# An antibody Fv against ribosomal protein eL31

The binder covers a mixed surface on large ribosomal subunit protein eL31 from the TACK group of archaea: a charged N-terminal loop, the strand that follows, the end of a helix and an acidic stretch near the C-terminus. The structures and every binding verdict here come from computation rather than experiment.

Target sequence: MKDKGKEKSREVELTIPLKIARRKKPSWKRSEKAVKFLREFVMKNFKGYEVKIAPEVSNYIWSRGNENPPRKIKVTVIPDEEDKTALVKLPESD

Starting Fv: VH: EVQLQQSGAELVKPGASVKLSCTASGFDIAYPFMHWVKQRPEQGLEWIGRIWAKVGFTKYDPKFQGKATITADTSSNTAYLQLSSLTSEDTAVYYCARGDHFSYWGQGTTLTVSS VL: DIVLTQSQKFMSTSVGDRVSVTCKASQNIGKYLAWYQQKPGQSPKALIYSASKRHSGVPDRFTGSGSGTDFTLTISNVQSEDLAEYFCQQSYSSPDTFGGGTKLEIK

Modelled complex:
């Protein structure tokens, strides 16, 4: 996991590998497992924060059906210390 | 109760380095960001950079690249700002601040660079 | 870098008055604007985030408004303890930048 250097001061961009979920059985649950893995990954790195995954992220992971999640996903994570939440969204284009 | 306690005032000579500290209580600095801000009376407030202490990721204002180094020790719940090759332009009050809305600020550390 | 301009460097007012501190951004920053209060000899204190949302413990007489490039901090029913300098700050684009400040004096 590396700092991308171009994110705003209050957020981070992360590239998260999802290939473990692609190997999980049964195959029809791969996209579901990928979302679960993503949530757990963010929870581990933002301990004490409630992870909120934006619908666009789930839609992207499911975009090729329940069996073909992407091998990795680039996301922006935005913590909010007042709410104790960590919002996970897709990075803004350019 | 959330508090950020900064180290005491420093009087140093030009060319030296200094390491300022900011110790947190009431929260874990590993998650998510600690920021450093410089204040001079007539130049106002300048954001120096921030650290995500859990993994050691930093981001700096390009103006401070090479001047400032932000580190943290999560076991002591302490963030650090190191300033190198000090000049009179580094004379300022330095604040640490927490998080995405800067809800908590340390009391400030006065650094005076004088020959 | 995004420049924040606080055109009024000094303002004088009296207890009970209503005063507005302005902040203009060099580009559209949406609602990514915060306001801070700094009393003499003290560190900054957060007042407003996201242009209009008050931090916990901040009196109702402090209100923030605006979006895009033009923002205002309004202090209603000014109190003697409001003697301070007020700064805006943007978090839309790195690096974070601050306005030059507005010093509020109470007559």
């Amino acid at each position: 996991m590396k700092d991308k250097g171009k994110e705003k001061s209050r957020e981070v961009e992360l590239t998260i590998p999802l290939k473990i979920a692609r190997r999980k059985k049964p195959s029809w649950k791969r996209s579901e497992k990928a979302v679960k893995f993503l949530r757990e990954f963010v929870m581990k790195n933002f301990k004490g924060y409630e992870v909120k995954i934006a619908p666009e992220v789930s839609n992207y992971i499911w975009s090729r059906g329940n069996e073909n999640p992407p091998r990795k996903i680039k996301v922006t994570v935005i913590p909010d210390e007042e709410d104790k939440t960590a919002l996970v969204k897709l990075p803004e284009s350019d | 109760e959330v508090q950020l306690q900064q180290s005491g005032a420093e009087l140093v000579k030009p060319g030296a380095s200094v390491k300022l500290s900011c110790t947190a209580s009431g929260f874990d600095i590993a998650y998510p960001f600690m920021h450093w801000v410089k204040q001079r009376p007539e130049q106002g407030l300048e954001w120096i950079g921030r650290i995500w202490a859990k993994v050691g990721f930093t981001k700096y204002d390009p103006k401070f690249q090479g001047k400032a180094t932000i580190t943290a020790d999560t076991s002591s719940n302490t963030a650090y700002l190191q300033l190198s090759s000090l000049t009179s332009e580094d004379t300022a009050v330095y604040y640490c601040a927490r998080g995405d809305h800067f809800s908590y600020w340390g009391q400030g550390t006065t650094l005076t660079v004088s020959s | 870098d995004i420049v924040l301009t606080q055109s009024q460097k000094f303002m004088s007012t009296s207890v009970g008055d209503r005063v507005s501190v302005t902040c203009k951004a060099s580009q559209n920053i949406g609602k990514y604007l915060a306001w801070y209060q700094q009393k003499p000899g003290q560190s900054p204190k957060a007042l407003i985030y996201s242009a209009s949302k008050r931090h916990s413990g901040v009196p109702d007489r402090f209100t923030g408004s605006g979006s895009g490039t033009d923002f205002t901090l309004t202090i209603s029913n000014v109190q003697s303890e409001d003697l301070a300098e007020y700064f805006c700050q943007q978090s839309y684009s790195s690096p974070d930048t601050f306005g030059g400040g507005t010093k509020l004096e109470i007559k």

Numbering runs sequentially along each chain, not by an antibody scheme. Binder residues carry HC (heavy chain) or LC (light chain), and unprefixed residues belong to the target.

At the start, HC Tyr31, HC Phe33 and HC Trp52 cover a largely hydrophobic patch that includes Val12, Phe46 and Pro79. Both chains meet Ser9 and Arg10, and CDR-H3 reaches toward Asp80, Glu81 and Glu82.

## The N-terminal loop and Arg10

The first candidate pairs LC I29V with LC Y92S. Given these swaps, the model expects improved binding. LC position 29 makes no steady target contact either way, and LC position 92 only grazes Lys8 before and after, so the contacts do not explain the gain. Both swaps are carried forward.

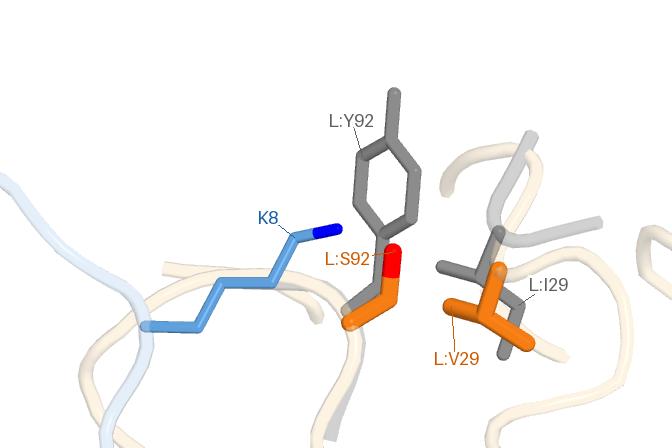
LC Y92S and LC I29V with Lys8, showing old side chains in gray, new ones in orange and target residues in blue. These views use one predicted model apiece and draw its polar contacts as dashes; the discussion ignores those that don't recur across predictions.

With the best design so far as the baseline, HC F102N plus LC S94N sharply lowers predicted affinity. HC Phe102 in CDR-H3 had rested against Arg10, while LC Ser94 only brushed Glu7. The model cannot place the variant reliably, leaving no new contacts to read.

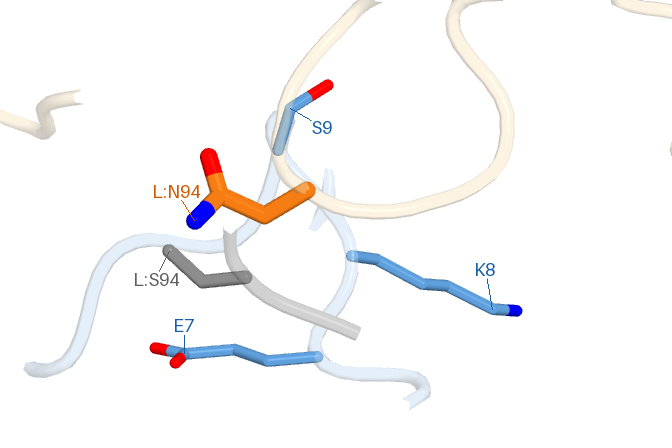
LC S94N with Glu7, Lys8 and Ser9.

One would expect the next candidate, HC F102E alone, to bind much more weakly than the best design so far. Glutamate might seem a natural partner for Arg10, yet no dependable pose emerges. The phenylalanine ring probably offers something a charge cannot, such as a flat surface for the arginine or support for CDR-H3.

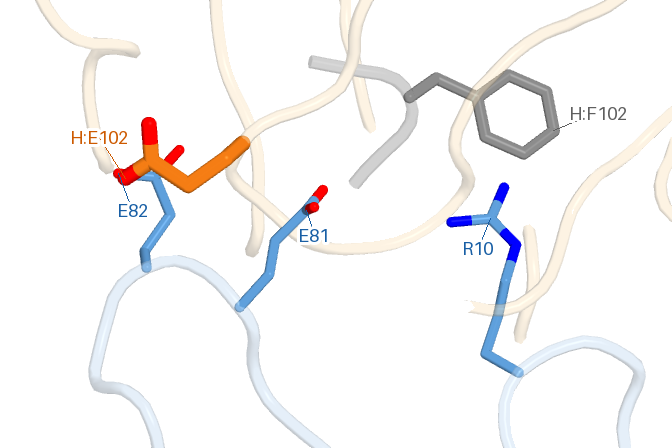
HC F102E laid onto the earlier design's pose, with Arg10, Glu81 and Glu82.

Given HC F102P and LC D96T, the model expects diminished binding. Along with the ring, this removes the aspartate that hydrogen-bonds to Ser9 and forms a salt bridge with Arg10. The pose is again uncertain, and either swap could be responsible.

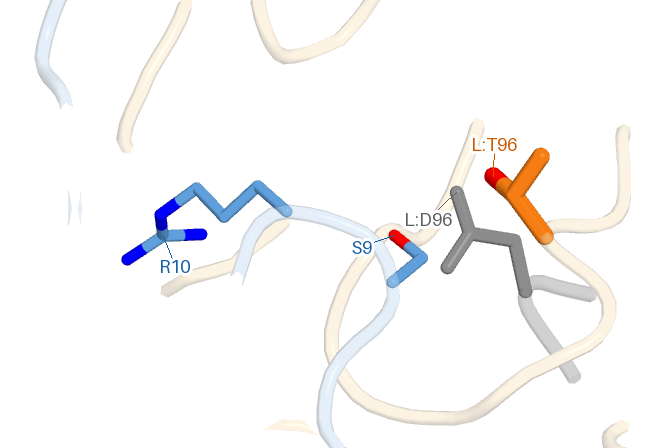
LC D96T with Ser9 and Arg10.

Against the same baseline, LC S94G leaves predicted affinity about level. Glycine replaces a glancing contact with a backbone-to-backbone hydrogen bond to Glu7, while CDR-H2 loses packing on Met1 and Lys2. These changes may offset each other, and the serine stays.

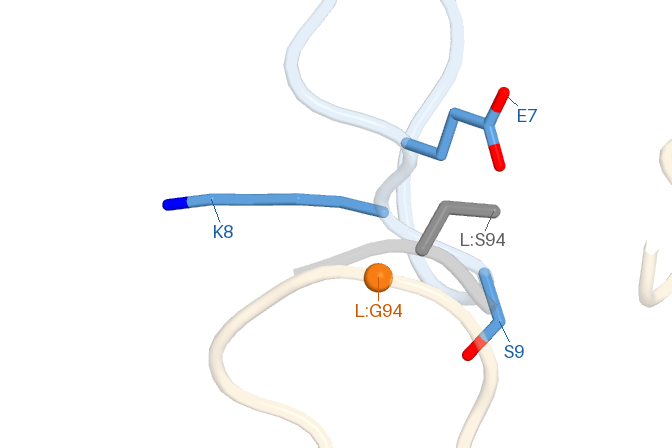
LC S94G with Glu7, Lys8 and Ser9.

## Along the loop and strand

One would expect a candidate with HC F57E and HC D100N to bind more tightly than the best design so far. HC position 57 gives up packing on Lys2 and Asp3 and now just reaches Val12. HC Asp100 had sat close to the like charges of Asp80 and Glu81, whereas the neutral asparagine hydrogen-bonds to the backbones of Arg10 and Pro79. Relief of repulsion is plausible, but neither swap is tested alone. Both are kept.

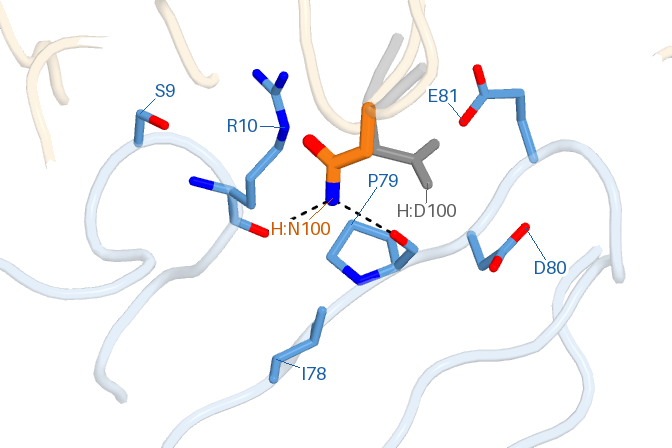
HC D100N with Arg10, Pro79, Asp80 and Glu81.

Given HC R50Y, the model expects weaker binding. The arginine in CDR-H2 hydrogen-bonds to the backbones of Ser9 and Glu11, and tyrosine merely skims both. A long side chain with several hydrogen-bond donors seems better suited to this exposed backbone than a rigid ring.

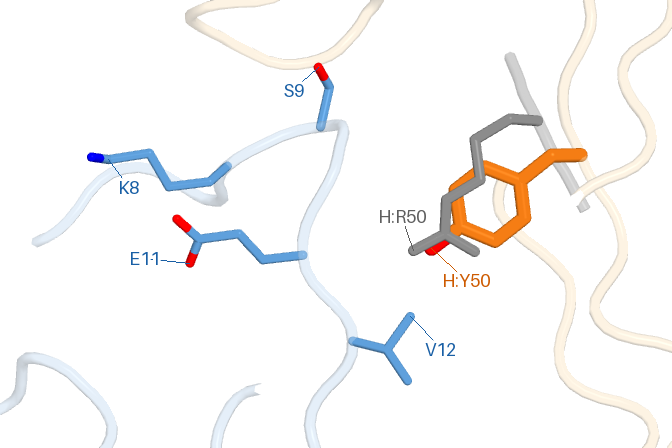
HC R50Y with Ser9, Glu11 and Val12.

Relative to the best design so far, LC S93Q keeps predicted affinity at baseline. Serine hardly touches Gly5 and glutamine finds no steady partner, as befits a peripheral position. The swap is not adopted.

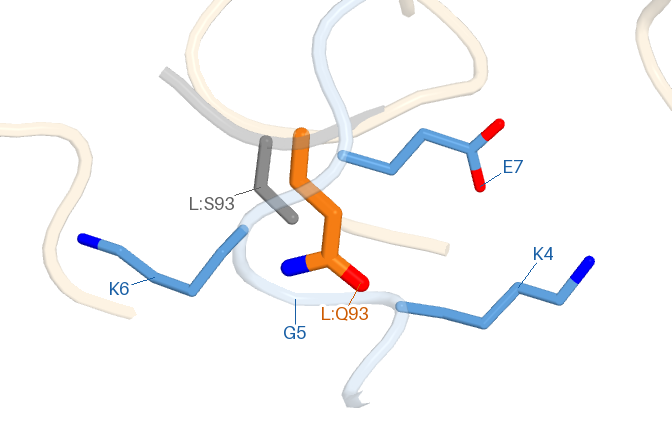
LC S93Q with Lys4, Gly5, Lys6 and Glu7.

One would expect the candidate combining HC R50K and HC F102L to bind more weakly. Lysine keeps the bond to the Ser9 backbone but misses Glu11, and leucine makes only faint contact with Arg10 and Glu81. HC Phe33 also loses packing on Arg10, Glu11 and Pro79. Preserving charge and hydrophobicity is apparently not enough, though the two effects cannot be separated.

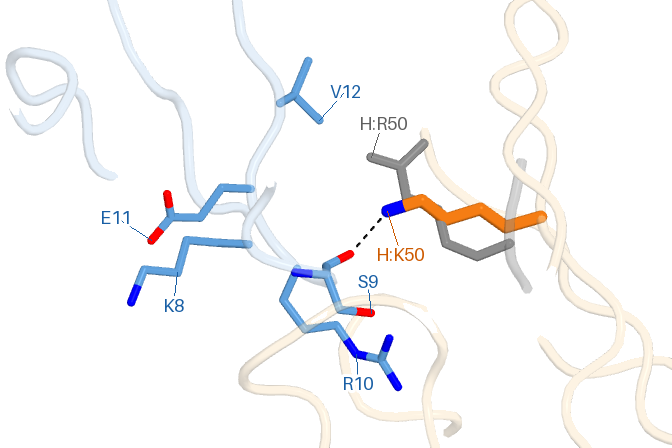
HC R50K with Ser9, Arg10 and Glu11.

## CDR-H3, CDR-H1 and the acidic stretch

Given HC N100L and LC S91G, the model expects greatly diminished binding. HC Asn100 had linked Arg10, Pro79 and Glu81 through hydrogen bonds, and LC Ser91 had packed against Arg10. The variant has no trustworthy pose. Leucine may be a poor fit for so polar a site, but glycine could also loosen CDR-L3.

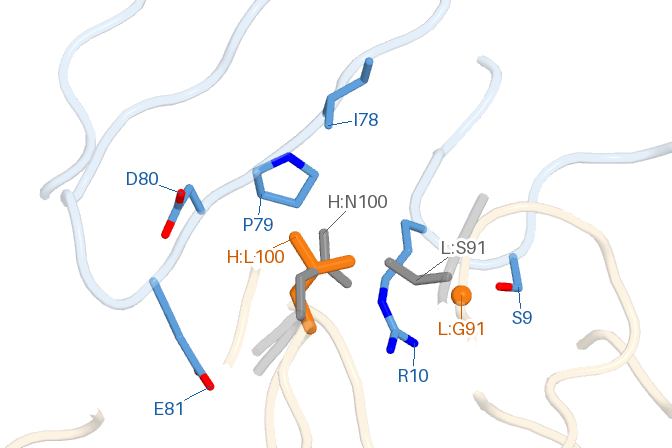
HC N100L and LC S91G with Arg10, Pro79, Asp80 and Glu81.

With the best design so far as the baseline, HC Y31N plus HC H101L lowers predicted affinity. In CDR-H1, packing on Asn45 and Lys47 gives way to a hydrogen bond with the Lys47 backbone. In CDR-H3, leucine still touches Glu81 and Glu82 but cannot reproduce the histidine's hydrogen bond to Asp80. Either loss could matter.

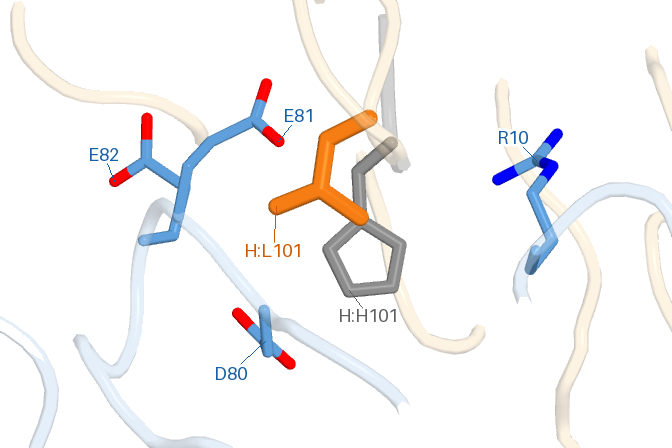
HC H101L with Asp80, Glu81 and Glu82.

One would expect the HC H101N and HC S103Y candidate to bind far more weakly. Asparagine retains the bond to Asp80 but drops the histidine's contacts with Glu81 and Glu82. HC Ser103 had hydrogen-bonded to both glutamates, whereas tyrosine scarcely reaches Glu82. New contacts with Tyr49 elsewhere apparently do not compensate for the loosened hold on the acidic stretch.

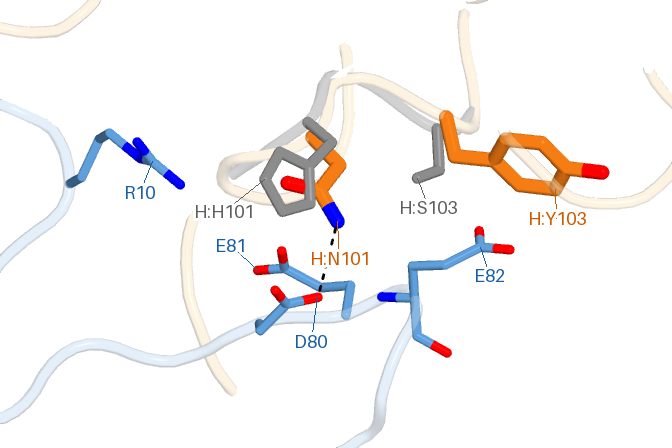
HC H101N and HC S103Y with Asp80, Glu81 and Glu82.

Given HC P32I, the model expects greatly improved binding. Proline had packed on Phe46 and Pro79, while isoleucine only grazes Glu81, so the benefit is probably indirect. The pose shifts, and HC Trp52 trades packing on Leu14 and Asn45 for packing on Tyr49 and Pro79 plus a hydrogen bond to the Asn45 backbone. Replacing proline may free CDR-H1 enough to allow this seating. The candidate becomes the best design so far.

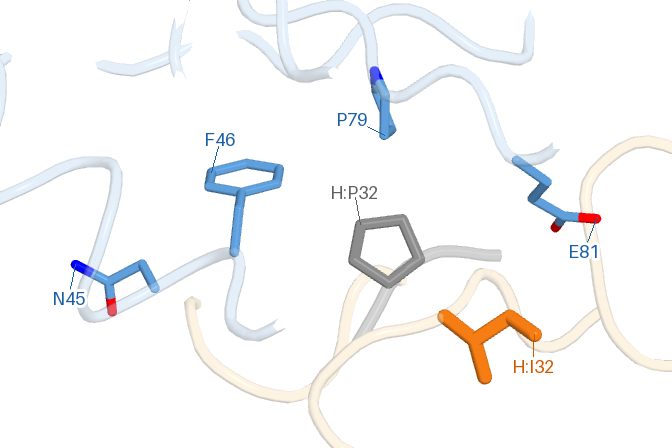
HC P32I with Asn45, Phe46, Pro79 and Glu81.

## The light-chain rim and the hydrophobic patch

Against this new baseline, LC S92Y with LC S94L leaves predicted affinity essentially unchanged. The restored tyrosine packs on Lys6, and its backbone bonds to Glu7 instead of Lys8. Leucine lies against Ser9 just as serine did. This edge seems to accommodate larger side chains without rewarding them, and neither swap is kept.

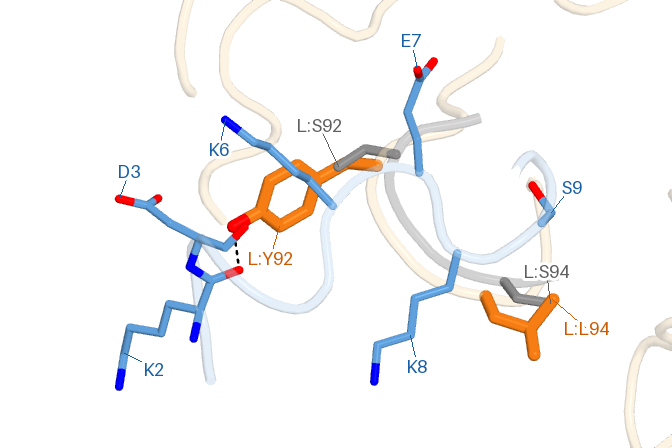
LC S92Y and LC S94L with Lys6, Glu7, Lys8 and Ser9.

One would expect the LC Y32I candidate to bind about as tightly as the best design so far. The tyrosine hydrogen-bonds to the backbones of Asp3 and Gly5 and packs on Asp3, Lys6 and Glu7, and isoleucine loses all of this. However, HC Lys59 and LC Ser94 pick up contacts with Glu7, suggesting that a pliable target loop finds other partners. The tyrosine stays.

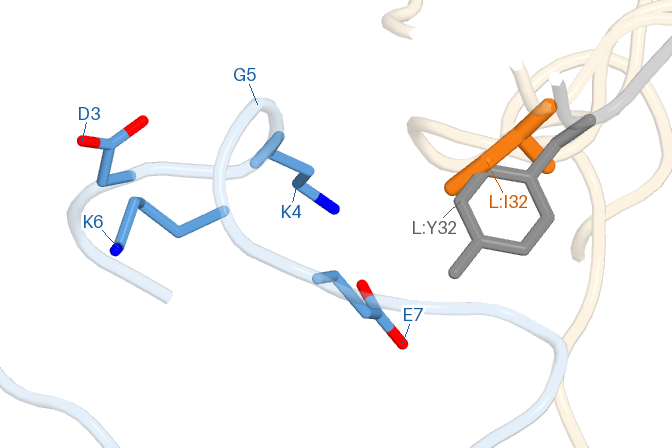
LC Y32I with Asp3, Gly5, Lys6 and Glu7.

Given HC W52F and HC V55F, the model expects reduced binding. HC Phe52 still covers Val12, Phe46 and Pro79, but it loses Tyr49 and lacks the indole nitrogen for a bond to the Asn45 backbone. HC Phe55 adds Phe41 and Phe46 to the valine's contacts with Leu14 and Asn45, yet the pair still falls short. The salt bridge from LC Lys53 to Glu82 also disappears.

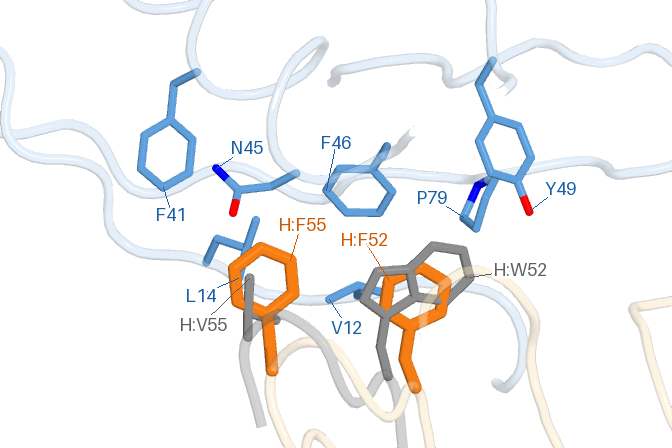
HC W52F and HC V55F with Val12, Phe41, Asn45, Phe46, Tyr49 and Pro79.

With the best design so far as the baseline, HC N100D plus LC S92Y holds predicted affinity steady. Aspartate loses the asparagine's hydrogen bonds and only packs on Glu81, while the tyrosine again contacts Lys6 and Glu7. Asparagine thus looks dispensable in this setting, a reason not to credit it alone for the earlier gain. Neither swap is adopted.

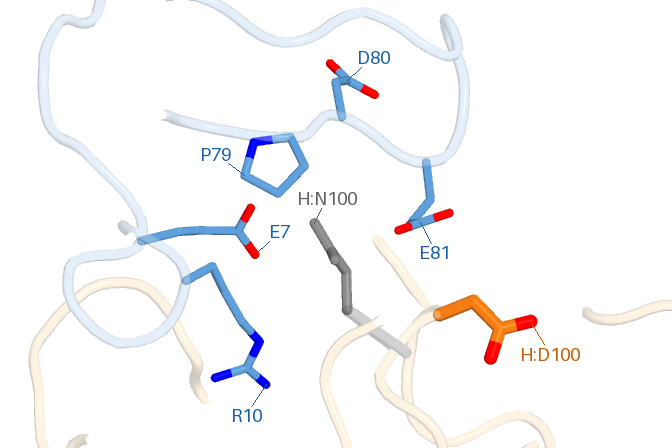
HC N100D with Arg10, Pro79, Asp80 and Glu81.

One would expect a candidate with HC W52L and HC K59Q to bind much more weakly. Leucine reaches Val12 and Phe46 but loses Tyr49, Pro79 and the bond to Asn45. Glutamine stays against Ser9 and adds a bond to the Lys8 backbone, while LC Lys53 again loses Glu82. The smaller side chain at HC position 52 is the likelier cause, though it is not isolated.

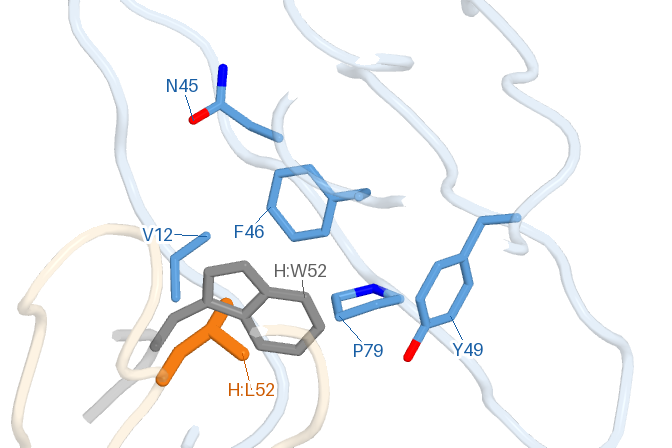
HC W52L with Val12, Asn45, Phe46, Tyr49 and Pro79.

## The whole interface

The best design overall carries LC I29V, LC Y92S, HC F57E, HC D100N and HC P32I. Its modelled interface is confident, and it is predicted to bind far better than the starting Fv.

Final Fv: VH: EVQLQQSGAELVKPGASVKLSCTASGFDIAYIFMHWVKQRPEQGLEWIGRIWAKVGETKYDPKFQGKATITADTSSNTAYLQLSSLTSEDTAVYYCARGNHFSYWGQGTTLTVSS VL: DIVLTQSQKFMSTSVGDRVSVTCKASQNVGKYLAWYQQKPGQSPKALIYSASKRHSGVPDRFTGSGSGTDFTLTISNVQSEDLAEYFCQQSSSSPDTFGGGTKLEIK

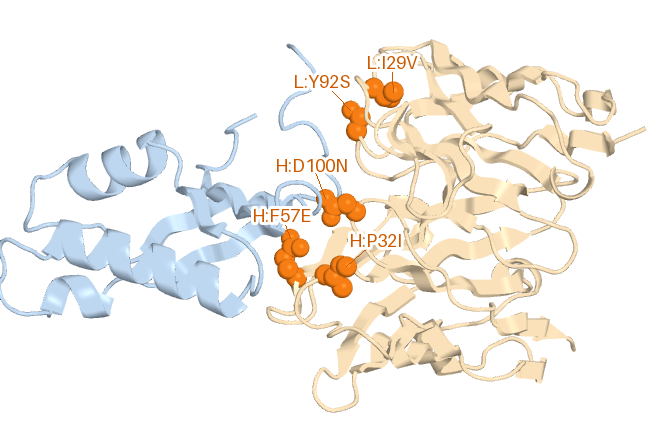
The final complex, with the target in pale blue, the binder in pale orange and side chains that differ from the start as orange spheres.

The predictions favor broad aromatic cover over Val12, Phe46, Tyr49 and Pro79. Tryptophan at HC position 52 supplies both area and a hydrogen bond, flanked by HC Tyr31 and HC Phe33. Isoleucine is preferred to proline at HC position 32, apparently for the pose it permits.

Around Ser9, Arg10 and Glu11, they favor HC Arg50 as a donor to the target backbone and retain LC Asp96 as the countercharge to Arg10. HC Phe102 is worth keeping even though it makes no steady target contact in the final pose, since every candidate replacing it fares worse. Beside the acidic stretch, the favored designs have polar residues: asparagine or aspartate at HC position 100, HC His101 and HC Ser103, with LC Tyr49 and LC Lys53 meeting Glu82 in the final pose.

LC positions 32 and 92 to 94 tolerate several substitutions, so extra contacts with the N-terminal loop promise little. The predictions argue against tyrosine at HC position 50 and glutamate at HC position 102. On the evidence of paired swaps, they also discourage shrinking HC Trp52 or placing hydrophobic or bulky side chains where CDR-H3 meets the acidic stretch.